# Fitting a helical minibinder to an actinomycete ABM domain

The surface in question mixes two kinds of chemistry. Across two helical stretches and a loop, negatively charged glutamates lie among nonpolar groups that include a tryptophan, a valine and a proline. A binder has to cover the nonpolar patches while leaving the carboxylates access to water or to a polar partner.

The target is an ABM domain-containing protein from Actinomycetes, possibly one domain of a longer chain: MSTYIAVSHLQPKEGLRDQLIELLREFAVSMHAEPGGIHYSVHQPIDDPSGPLTVVQAYSSVEAFEEHDAWMRSNVPSLAALLASRPQPPVLHRQVPLSGHAKESFSA

The starting design is a 92-residue minibinder: SKMPRYMVRYAEGFIELIEQNRGKIKDPDFVDEIIKLARELIEAIKNGSPSIKEVVKKLEKLVEKEKKKDKNLYVRVSQIFVNMAKGFAASQ

Predicted structure:
Amino acid sequence: MSTYIAVSHLQPKEGLRDQLIELLREFAVSMHAEPGGIHYSVHQPIDDPSGPLTVVQAYSSVEAFEEHDAWMRSNVPSLAALLASRPQPPVLHRQVPLSGHAKESFSA
Amino acid sequence: SKMPRYMVRYAEGFIELIEQNRGKIKDPDFVDEIIKLARELIEAIKNGSPSIKEVVKKLEKLVEKEKKKDKNLYVRVSQIFVNMAKGFAASQ
């Protein structure tokens, strides 16, 4: 089964970083209700506490990602209000076959 | 199109999410009502009913009221469900 991932980099507005993190946590929980949603995680730079947040999203199919993207359109204004700049549109990547072995701790 | 089927499956996943986390939500009446309305939405979509917009408005009012008194993560996630349902209803 192939996994499809997208990686996004989101720069919060000054003073709104915690609000952005909380909204992204809400999106991560909501995505688990979506058919074909596999993973949604939010990460911060180790050495740049004011730098962009990185979001890793994984889907079971291109269709699942496209449906997520279309349905999230109603939530984009809330997200955009917290961002210093418009992010690059996410680019979907297909997993290279047989390259997905992970130790159990990745999701724990 | 695939949008009605996808919305139905998303609503089913939302119901399961709320059921699995009902112990984290202060108000059990909210849990019961949000699930009831989500099921009504599913039925309205499956039947092609003109009531879809009415059900979405009920969902919106319910979540708006609950957000005033409970900042719980799953109450806030319910707002995301409402936003997506509104987008679906507007496209119908």
């Amino acid at each position: 089964m192939s996994t499809y991932i997208a990686v996004s980099h989101l720069q919060p507005k000054e003073g709104l970083r915690d609000q952005l993190i909380e909204l992204l946590r809400e999106f991560a929980v909501s995505m688990h209700a979506e058919p074909g949603g596999i993973h949604y995680s939010v990460h911060q730079p180790i050495d740049d506490p004011s730098g962009p947040l990185t979001v890793v999203q994984a889907y079971s199919s291109v269709e699942a990602f496209e449906e997520h993207d279309a349905w999230m359109r109603s939530n984009v204004p809330s997200l955009a209000a917290l961002l210093a700049s418009r992010p690059q549109p996410p680019v979907l990547h297909r997993q290279v076959p047989l390259s997905g072995h992970a130790k159990e701790s990745f999701s724990a | 199109s695939k949008m009605p089927r996808y919305m139905v499956r998303y609503a089913e996943g939302f119901i399961e999410l709320i059921e699995q986390n009902r112990g984290k939500i202060k108000d059990p009446d909210f849990v019961d009502e949000i699930i009831k309305l989500a099921r009504e939405l599913i039925e309205a979509i499956k039947n092609g009913s003109p009531s879809i917009k009415e059900v979405v408005k009920k969902l919106e009012k319910l979540v708006e009221k609950e957000k005033k008194k409970d900042k719980n993560l799953y109450v806030r996630v319910s707002q995301i469900f409402v936003n997506m349902a509104k987008g679906f209803a507007a496209s119908q």

All structures and outcomes here come from calculation, and no experiment supports the predicted interface quality. Each variant is made from the baseline, the leading design at that point, and compared with it. Mutations always refer to the binder, which faces the target with helices 1 and 4.

## 1. Y10Q and G13F

Together, Y10Q and G13F in helix 1 are predicted to bind far worse. In the baseline, Y10 hydrogen-bonds to target S30 and rests against A33 and E34, while G13 just grazes target A33. The variant cannot be placed reliably on the target. Losing the tyrosine ring or crowding the interface with phenylalanine could each be responsible, and this pair does not separate them.

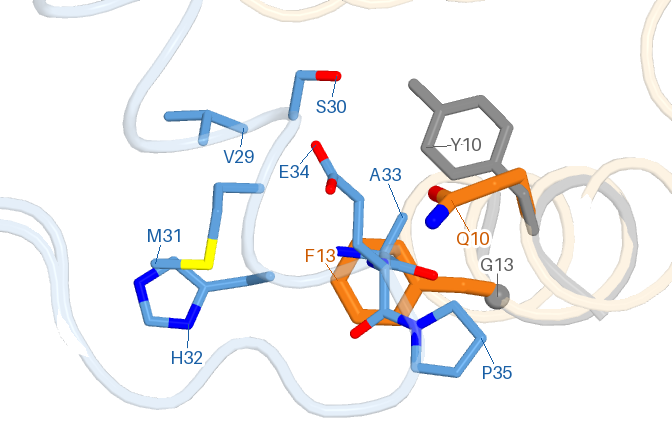
Y10Q and G13F overlaid on the baseline pose near target V29 through P35, with old side chains in gray, new ones in orange and target residues in blue. In every panel, a dashed line is a polar contact in that particular model; a bond that most other predictions lack is treated as absent in the text.

## 2. Y10E

Y10E scores far below the baseline. The tyrosine's contacts with target S30, A33 and E34 give way to an uncertain binding mode. Glutamate is shorter, has no ring and would bring a negative charge close to target E34, all plausible drawbacks.

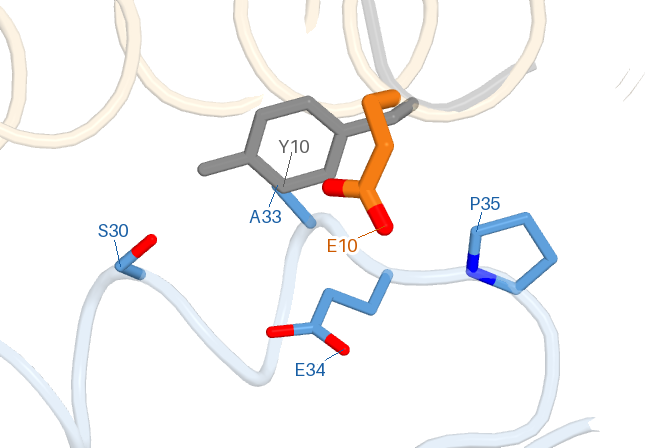
Y10E overlaid on the baseline pose beside target S30, A33, E34 and P35.

## 3. M84P

The calculation strongly disfavors M84P. Methionine at this helix 4 position lies against target W71 and M72, whereas the proline variant finds no dependable docking arrangement. Proline lacks the backbone NH needed for helical hydrogen bonding, so it may distort a helix that presents many interface residues.

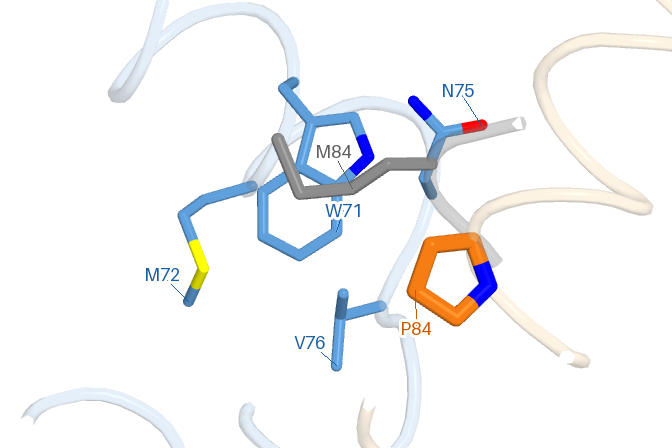
M84P with target W71, M72, N75 and V76.

## 4. R9V

R9V ranks worse than the baseline. The long arginine side chain on helix 1 leans on target P35, and with valine the placement of the binder becomes uncertain. Valine has less reach, suits helices less well and removes a positive charge near an acidic surface. Any of these could contribute.

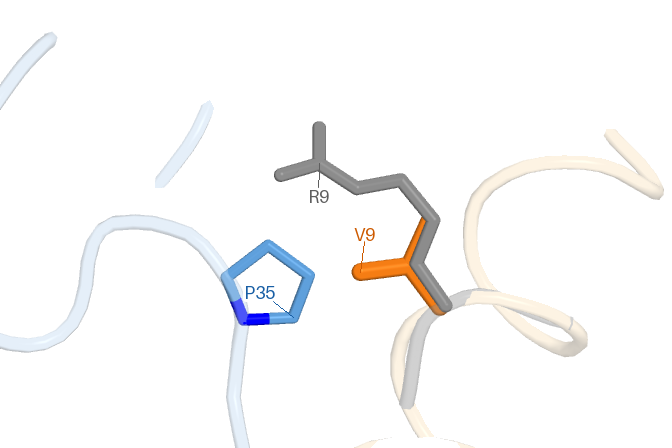
R9V overlaid on the baseline pose next to target P35.

## 5. V55I

V55I scores about level with the baseline and is not retained. Neither valine nor isoleucine at this helix 3 position makes lasting contact with the target, consistent with an extra methylene making little difference.

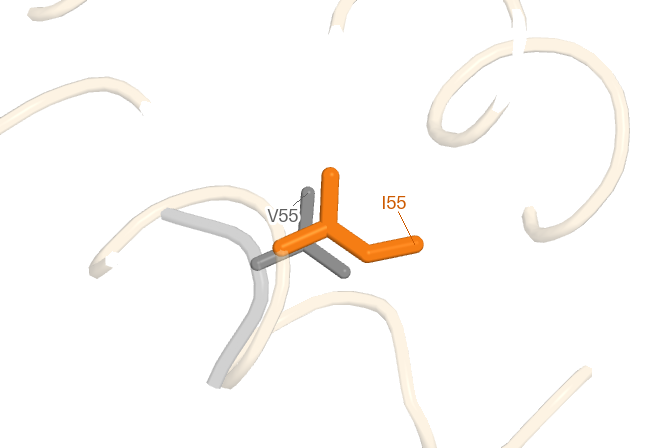
V55I, with no target residue near enough to draw.

## 6. I52V and M84A

The combination of I52V and M84A is predicted to bind better, and both mutations enter the baseline. Position 52, in helix 3, stays out of the interface before and after. At position 84, alanine keeps the contact with target W71 but gives up M72. The salt bridge from binder K2 to target E63 also disappears.

These losses do not explain the gain, and neither mutation can be credited alone. The variant does show that methionine is dispensable at 84, which supports a backbone explanation for the proline result.

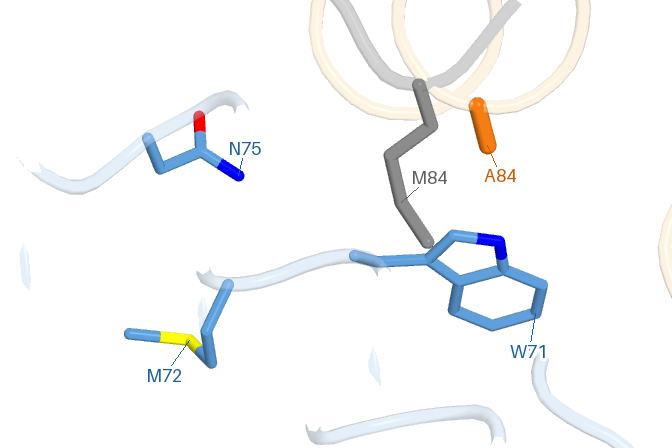
M84A with target W71, M72 and N75.

## 7. Y6F

Y6F is favored by the calculation and becomes the baseline. Tyrosine at this helix 1 position touches target P35, E67 and W71. Phenylalanine keeps E67 and W71, lets go of P35 and adds a backbone hydrogen bond with W71. Elsewhere, binder R9 forms a salt bridge with target E67, and binder I80 meets target N75 through both packing and a backbone hydrogen bond.

Only a hydroxyl has been removed. The ring may settle more easily without a polar group that needs water or a partner.

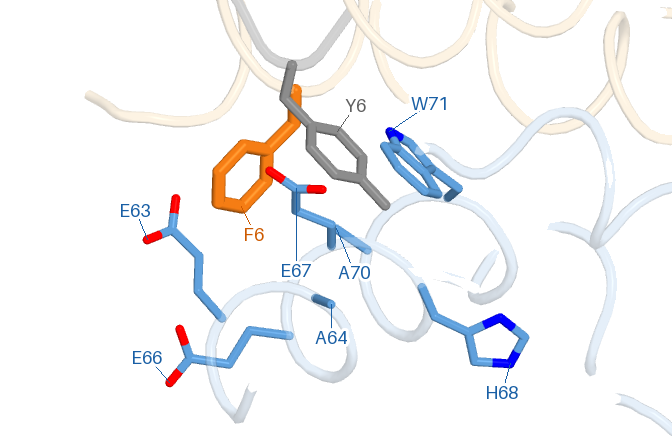
Y6F with target E63, A64, E66, E67, H68, A70 and W71.

## 8. I15V

I15V leaves the ranking essentially unchanged, so the baseline keeps isoleucine. Although position 15 belongs to helix 1, neither side chain engages the target consistently, and the binder appears to tolerate the smaller one.

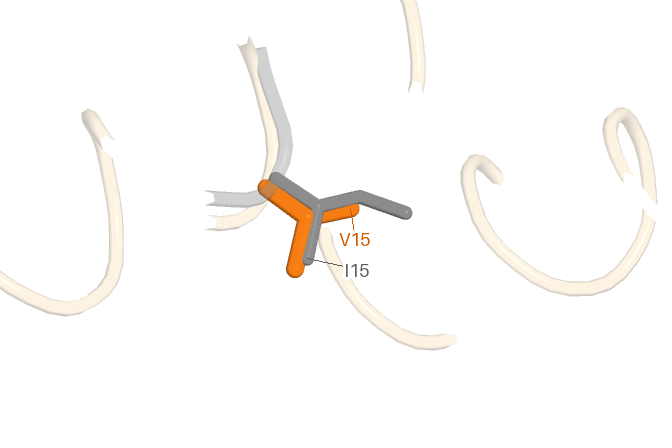
I15V, with no target residue within drawing range.

## 9. G87A

G87A scores above the baseline and is carried forward. In helix 4, glycine brushes target S74, and alanine instead brushes A70. Helix 1 contacts also rearrange: binder M3 moves from target A70 to E67, binder M7 gains target W71, and binder Y10 gains target P35. The F6 backbone hydrogen bond and the R9 salt bridge from variant 7 are lost.

Since the new methyl group makes so little contact, a plausible explanation is that alanine steadies the helix better than flexible glycine does.

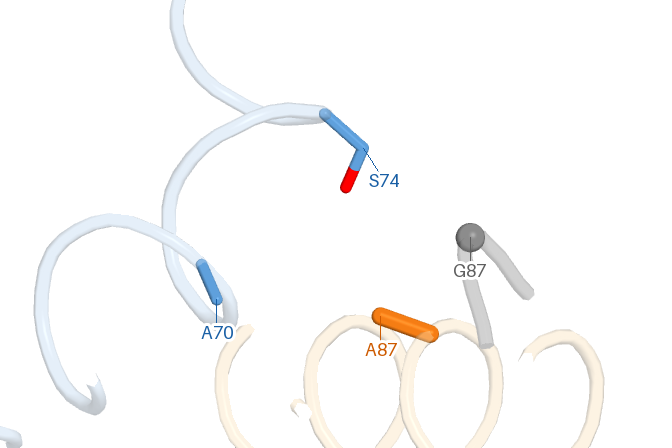
G87A near target A70 and S74.

## 10. V77M

With V77M, the design is predicted to bind far worse. Valine on helix 4 nestles against target E26, V29 and S30, while the methionine variant has no trustworthy bound position. The space probably fits a compact side chain, and a longer one may hold the two helical surfaces apart.

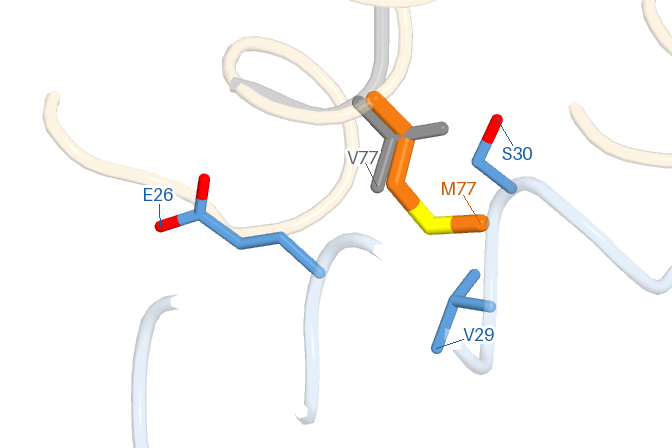
V77M overlaid on the baseline pose against target E26, V29 and S30.

## 11. M3I and N83D

The pair M3I and N83D ranks worse. In helix 1, M3 lies against target E67, but isoleucine only skims E63 and E67. In helix 4, N83 hydrogen-bonds to target N75, whereas aspartate makes just marginal contact with S74 and N75.

Aspartate lacks asparagine's side-chain hydrogen-bond donor and adds negative charge opposite an acidic target. That is a reasonable suspect, but the cost cannot be divided between the mutations.

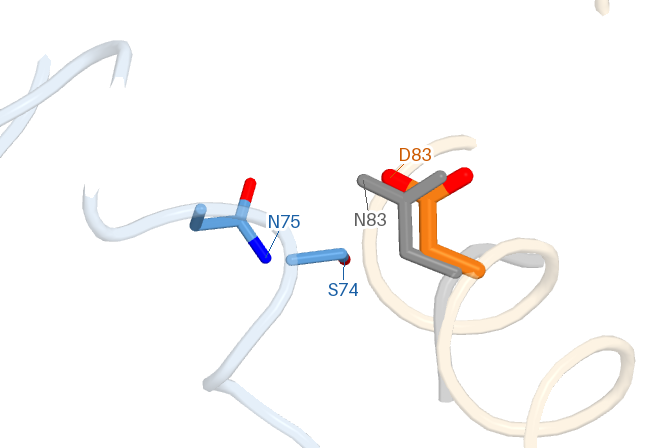
N83D with target S74 and N75.

## 12. A87L

A87L is disfavored by the calculation. Alanine grazes target A70, and the larger leucine achieves only light contact with A70 and W71. Meanwhile, binder M3 loses target E67 and binder M7 loses target W71.

Leucine is a good helix former, so its bulk is the likelier problem, perhaps nudging helix 1 out of place. Of the residues tried at 87, alanine seems to offer helical stability without crowding.

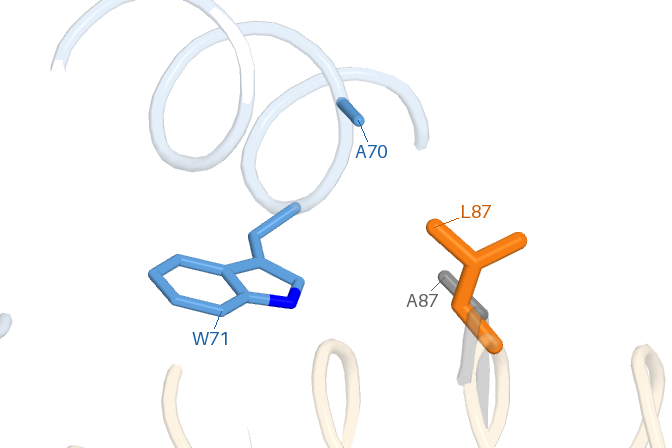
A87L near target A70 and W71.

## 13. Y10N

Y10N scores well below the baseline, by a large margin. Y10 now hydrogen-bonds to target S30 and touches A33, E34, P35 and W71, linking both helical stretches and the loop. With asparagine, the complex is too uncertain to assign contacts. This side chain is neutral, so charge repulsion cannot be the whole problem in replacing Y10. Lost reach and ring surface would fit both asparagine and glutamate.

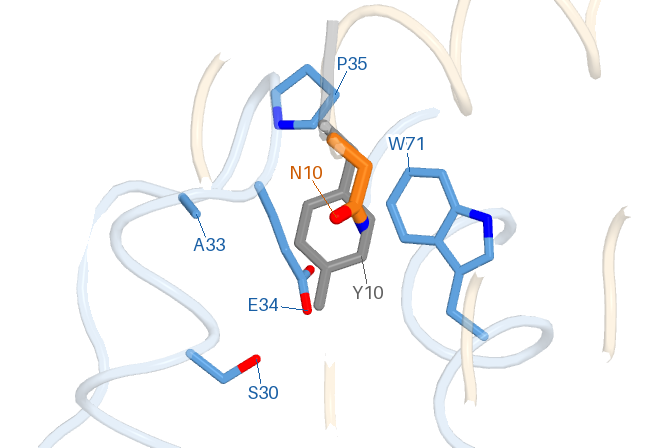
Y10N overlaid on the baseline pose among target S30, A33, E34, P35 and W71.

## 14. Y10A

Y10A ranks far worse. Alanine retains contact with target W71 but loses the S30 hydrogen bond and the packing against A33, E34 and P35. Binder F6 also shifts, leaving target E63 and W71 and gaining A70, and binder M3 loses target E67.

A salt bridge from binder R9 to target E67 and a backbone hydrogen bond between binder I80 and target N75 appear, but do not compensate. The tyrosine seems to help position its neighbors as well as make its own contacts.

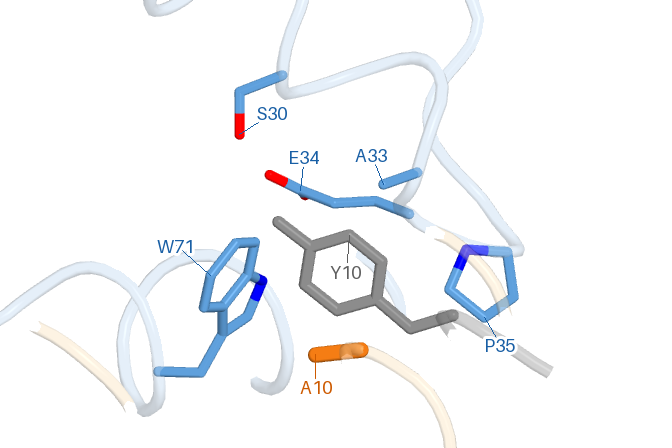
Y10A with target S30, A33, E34, P35 and W71.

## 15. M3A

M3A is predicted to bind better and joins the baseline. Methionine's contact with target E67 dwindles to a light touch with alanine, so added contact does not account for the result. A long nonpolar side chain may offer little beside a carboxylate, while alanine supports the helix and leaves room for water.

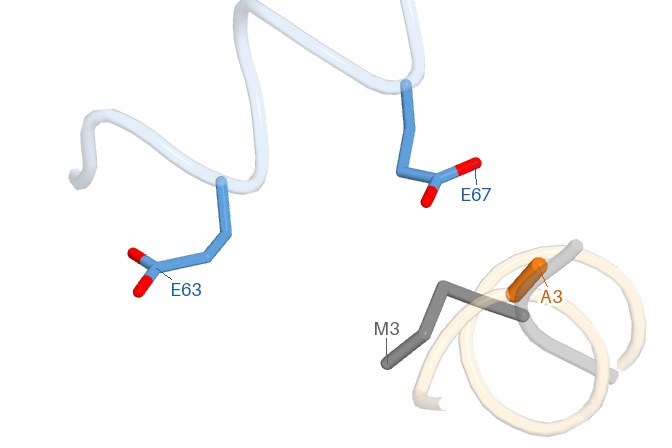
M3A near target E63 and E67.

## 16. Y10Q

Y10Q on its own scores far below the baseline. Glutamine keeps only target W71, giving up the tyrosine's hydrogen bond to S30 and its contacts with A33, E34 and P35. Helix 1 appears to slide: binder K2 switches its salt bridge from target E63 to E66, binder R5 pairs with target E63, and binder F6 trades target P35 and A64 for E66.

An amide able to hydrogen-bond is evidently no substitute for the phenol. Y10Q could therefore be enough to explain variant 1, although the baseline has changed and the effect of G13F remains unknown.

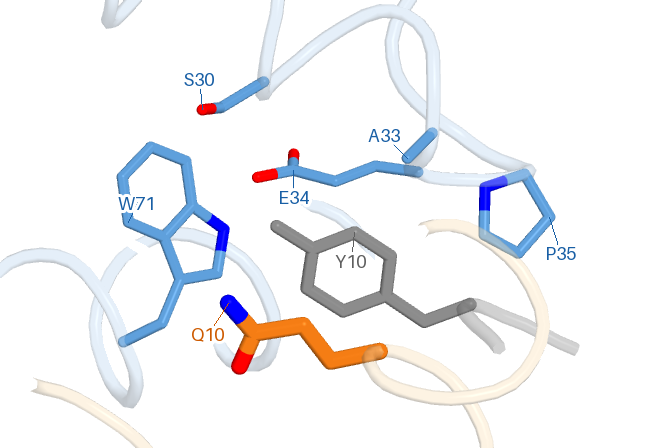
Y10Q with target S30, A33, E34, P35 and W71.

## 17. F6V

The calculation heavily disfavors F6V. In the current baseline, phenylalanine spans target P35, E63, A64, E67 and W71, of which valine reaches only E67. New contacts elsewhere do not make up the difference: binder R9 forms a salt bridge with target E67, binder L17 meets target A33, and binder L73 meets target V29.

Read alongside Y6F, this suggests that position 6 benefits from a broad aromatic ring, and that being nonpolar is not sufficient.

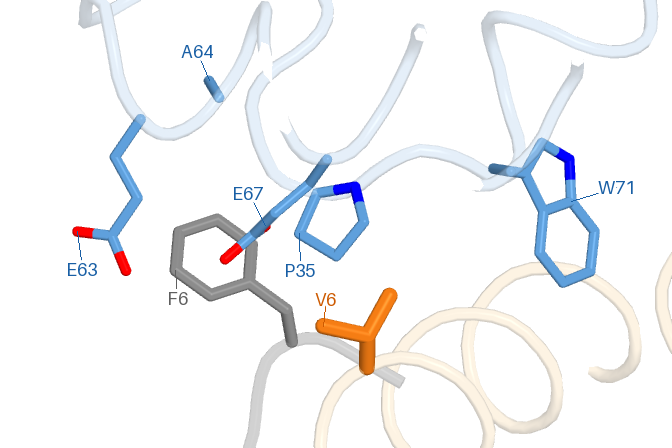
F6V with target P35, E63, A64, E67 and W71.

## What the predictions favor at this site

The best design overall is variant 15, which carries M3A, Y6F, I52V, M84A and G87A. It ranks far better than the start, and its interface is predicted with confidence.

Its sequence is: SKAPRFMVRYAEGFIELIEQNRGKIKDPDFVDEIIKLARELIEAIKNGSPSVKEVVKKLEKLVEKEKKKDKNLYVRVSQIFVNAAKAFAASQ

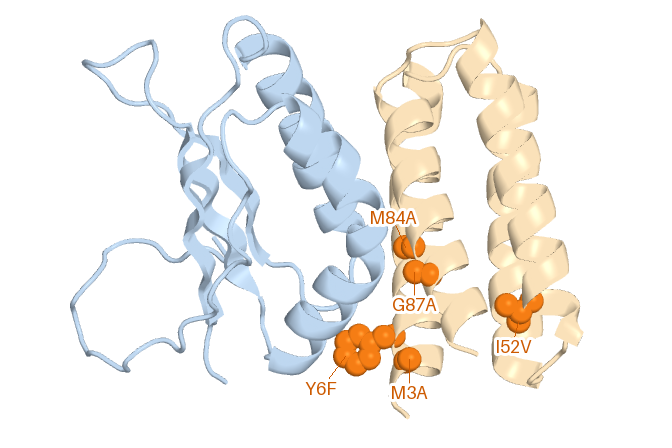
The final complex, with the target in pale blue, the binder in pale orange and side chains that differ from the start as orange spheres.

On helix 1, the predictions favor two aromatic residues reaching target P35 and W71. Position 6 does best with phenylalanine. Position 10 favors tyrosine, which also hydrogen-bonds to target S30, over every replacement tried, although no other aromatic was tested to separate ring from hydroxyl. Arginine is preferred to valine at 9, beside target P35.

On helix 4, compact valine is favored at 77, against target E26, V29 and S30. Asparagine at 83 preserves a hydrogen bond to target N75, though its replacement was tested only in a pair. Alanine is favored at 87 and at helix 1 position 3, and is compatible with the improved design at 84.

Other binder residues contribute modelled contacts but were never varied. K2 forms a salt bridge with target E63, and R76 with target E22 and E26. M7 covers target W71, L17 and Y74 meet target V29, L73 meets target E26, and I80 spans target E26, F27, S30 and M72.

The predictions argue against shrinking the aromatics at 6 and 10, putting long side chains at 77 or 87, and placing proline at 84. Extra salt bridges do not rescue variants that lose either ring.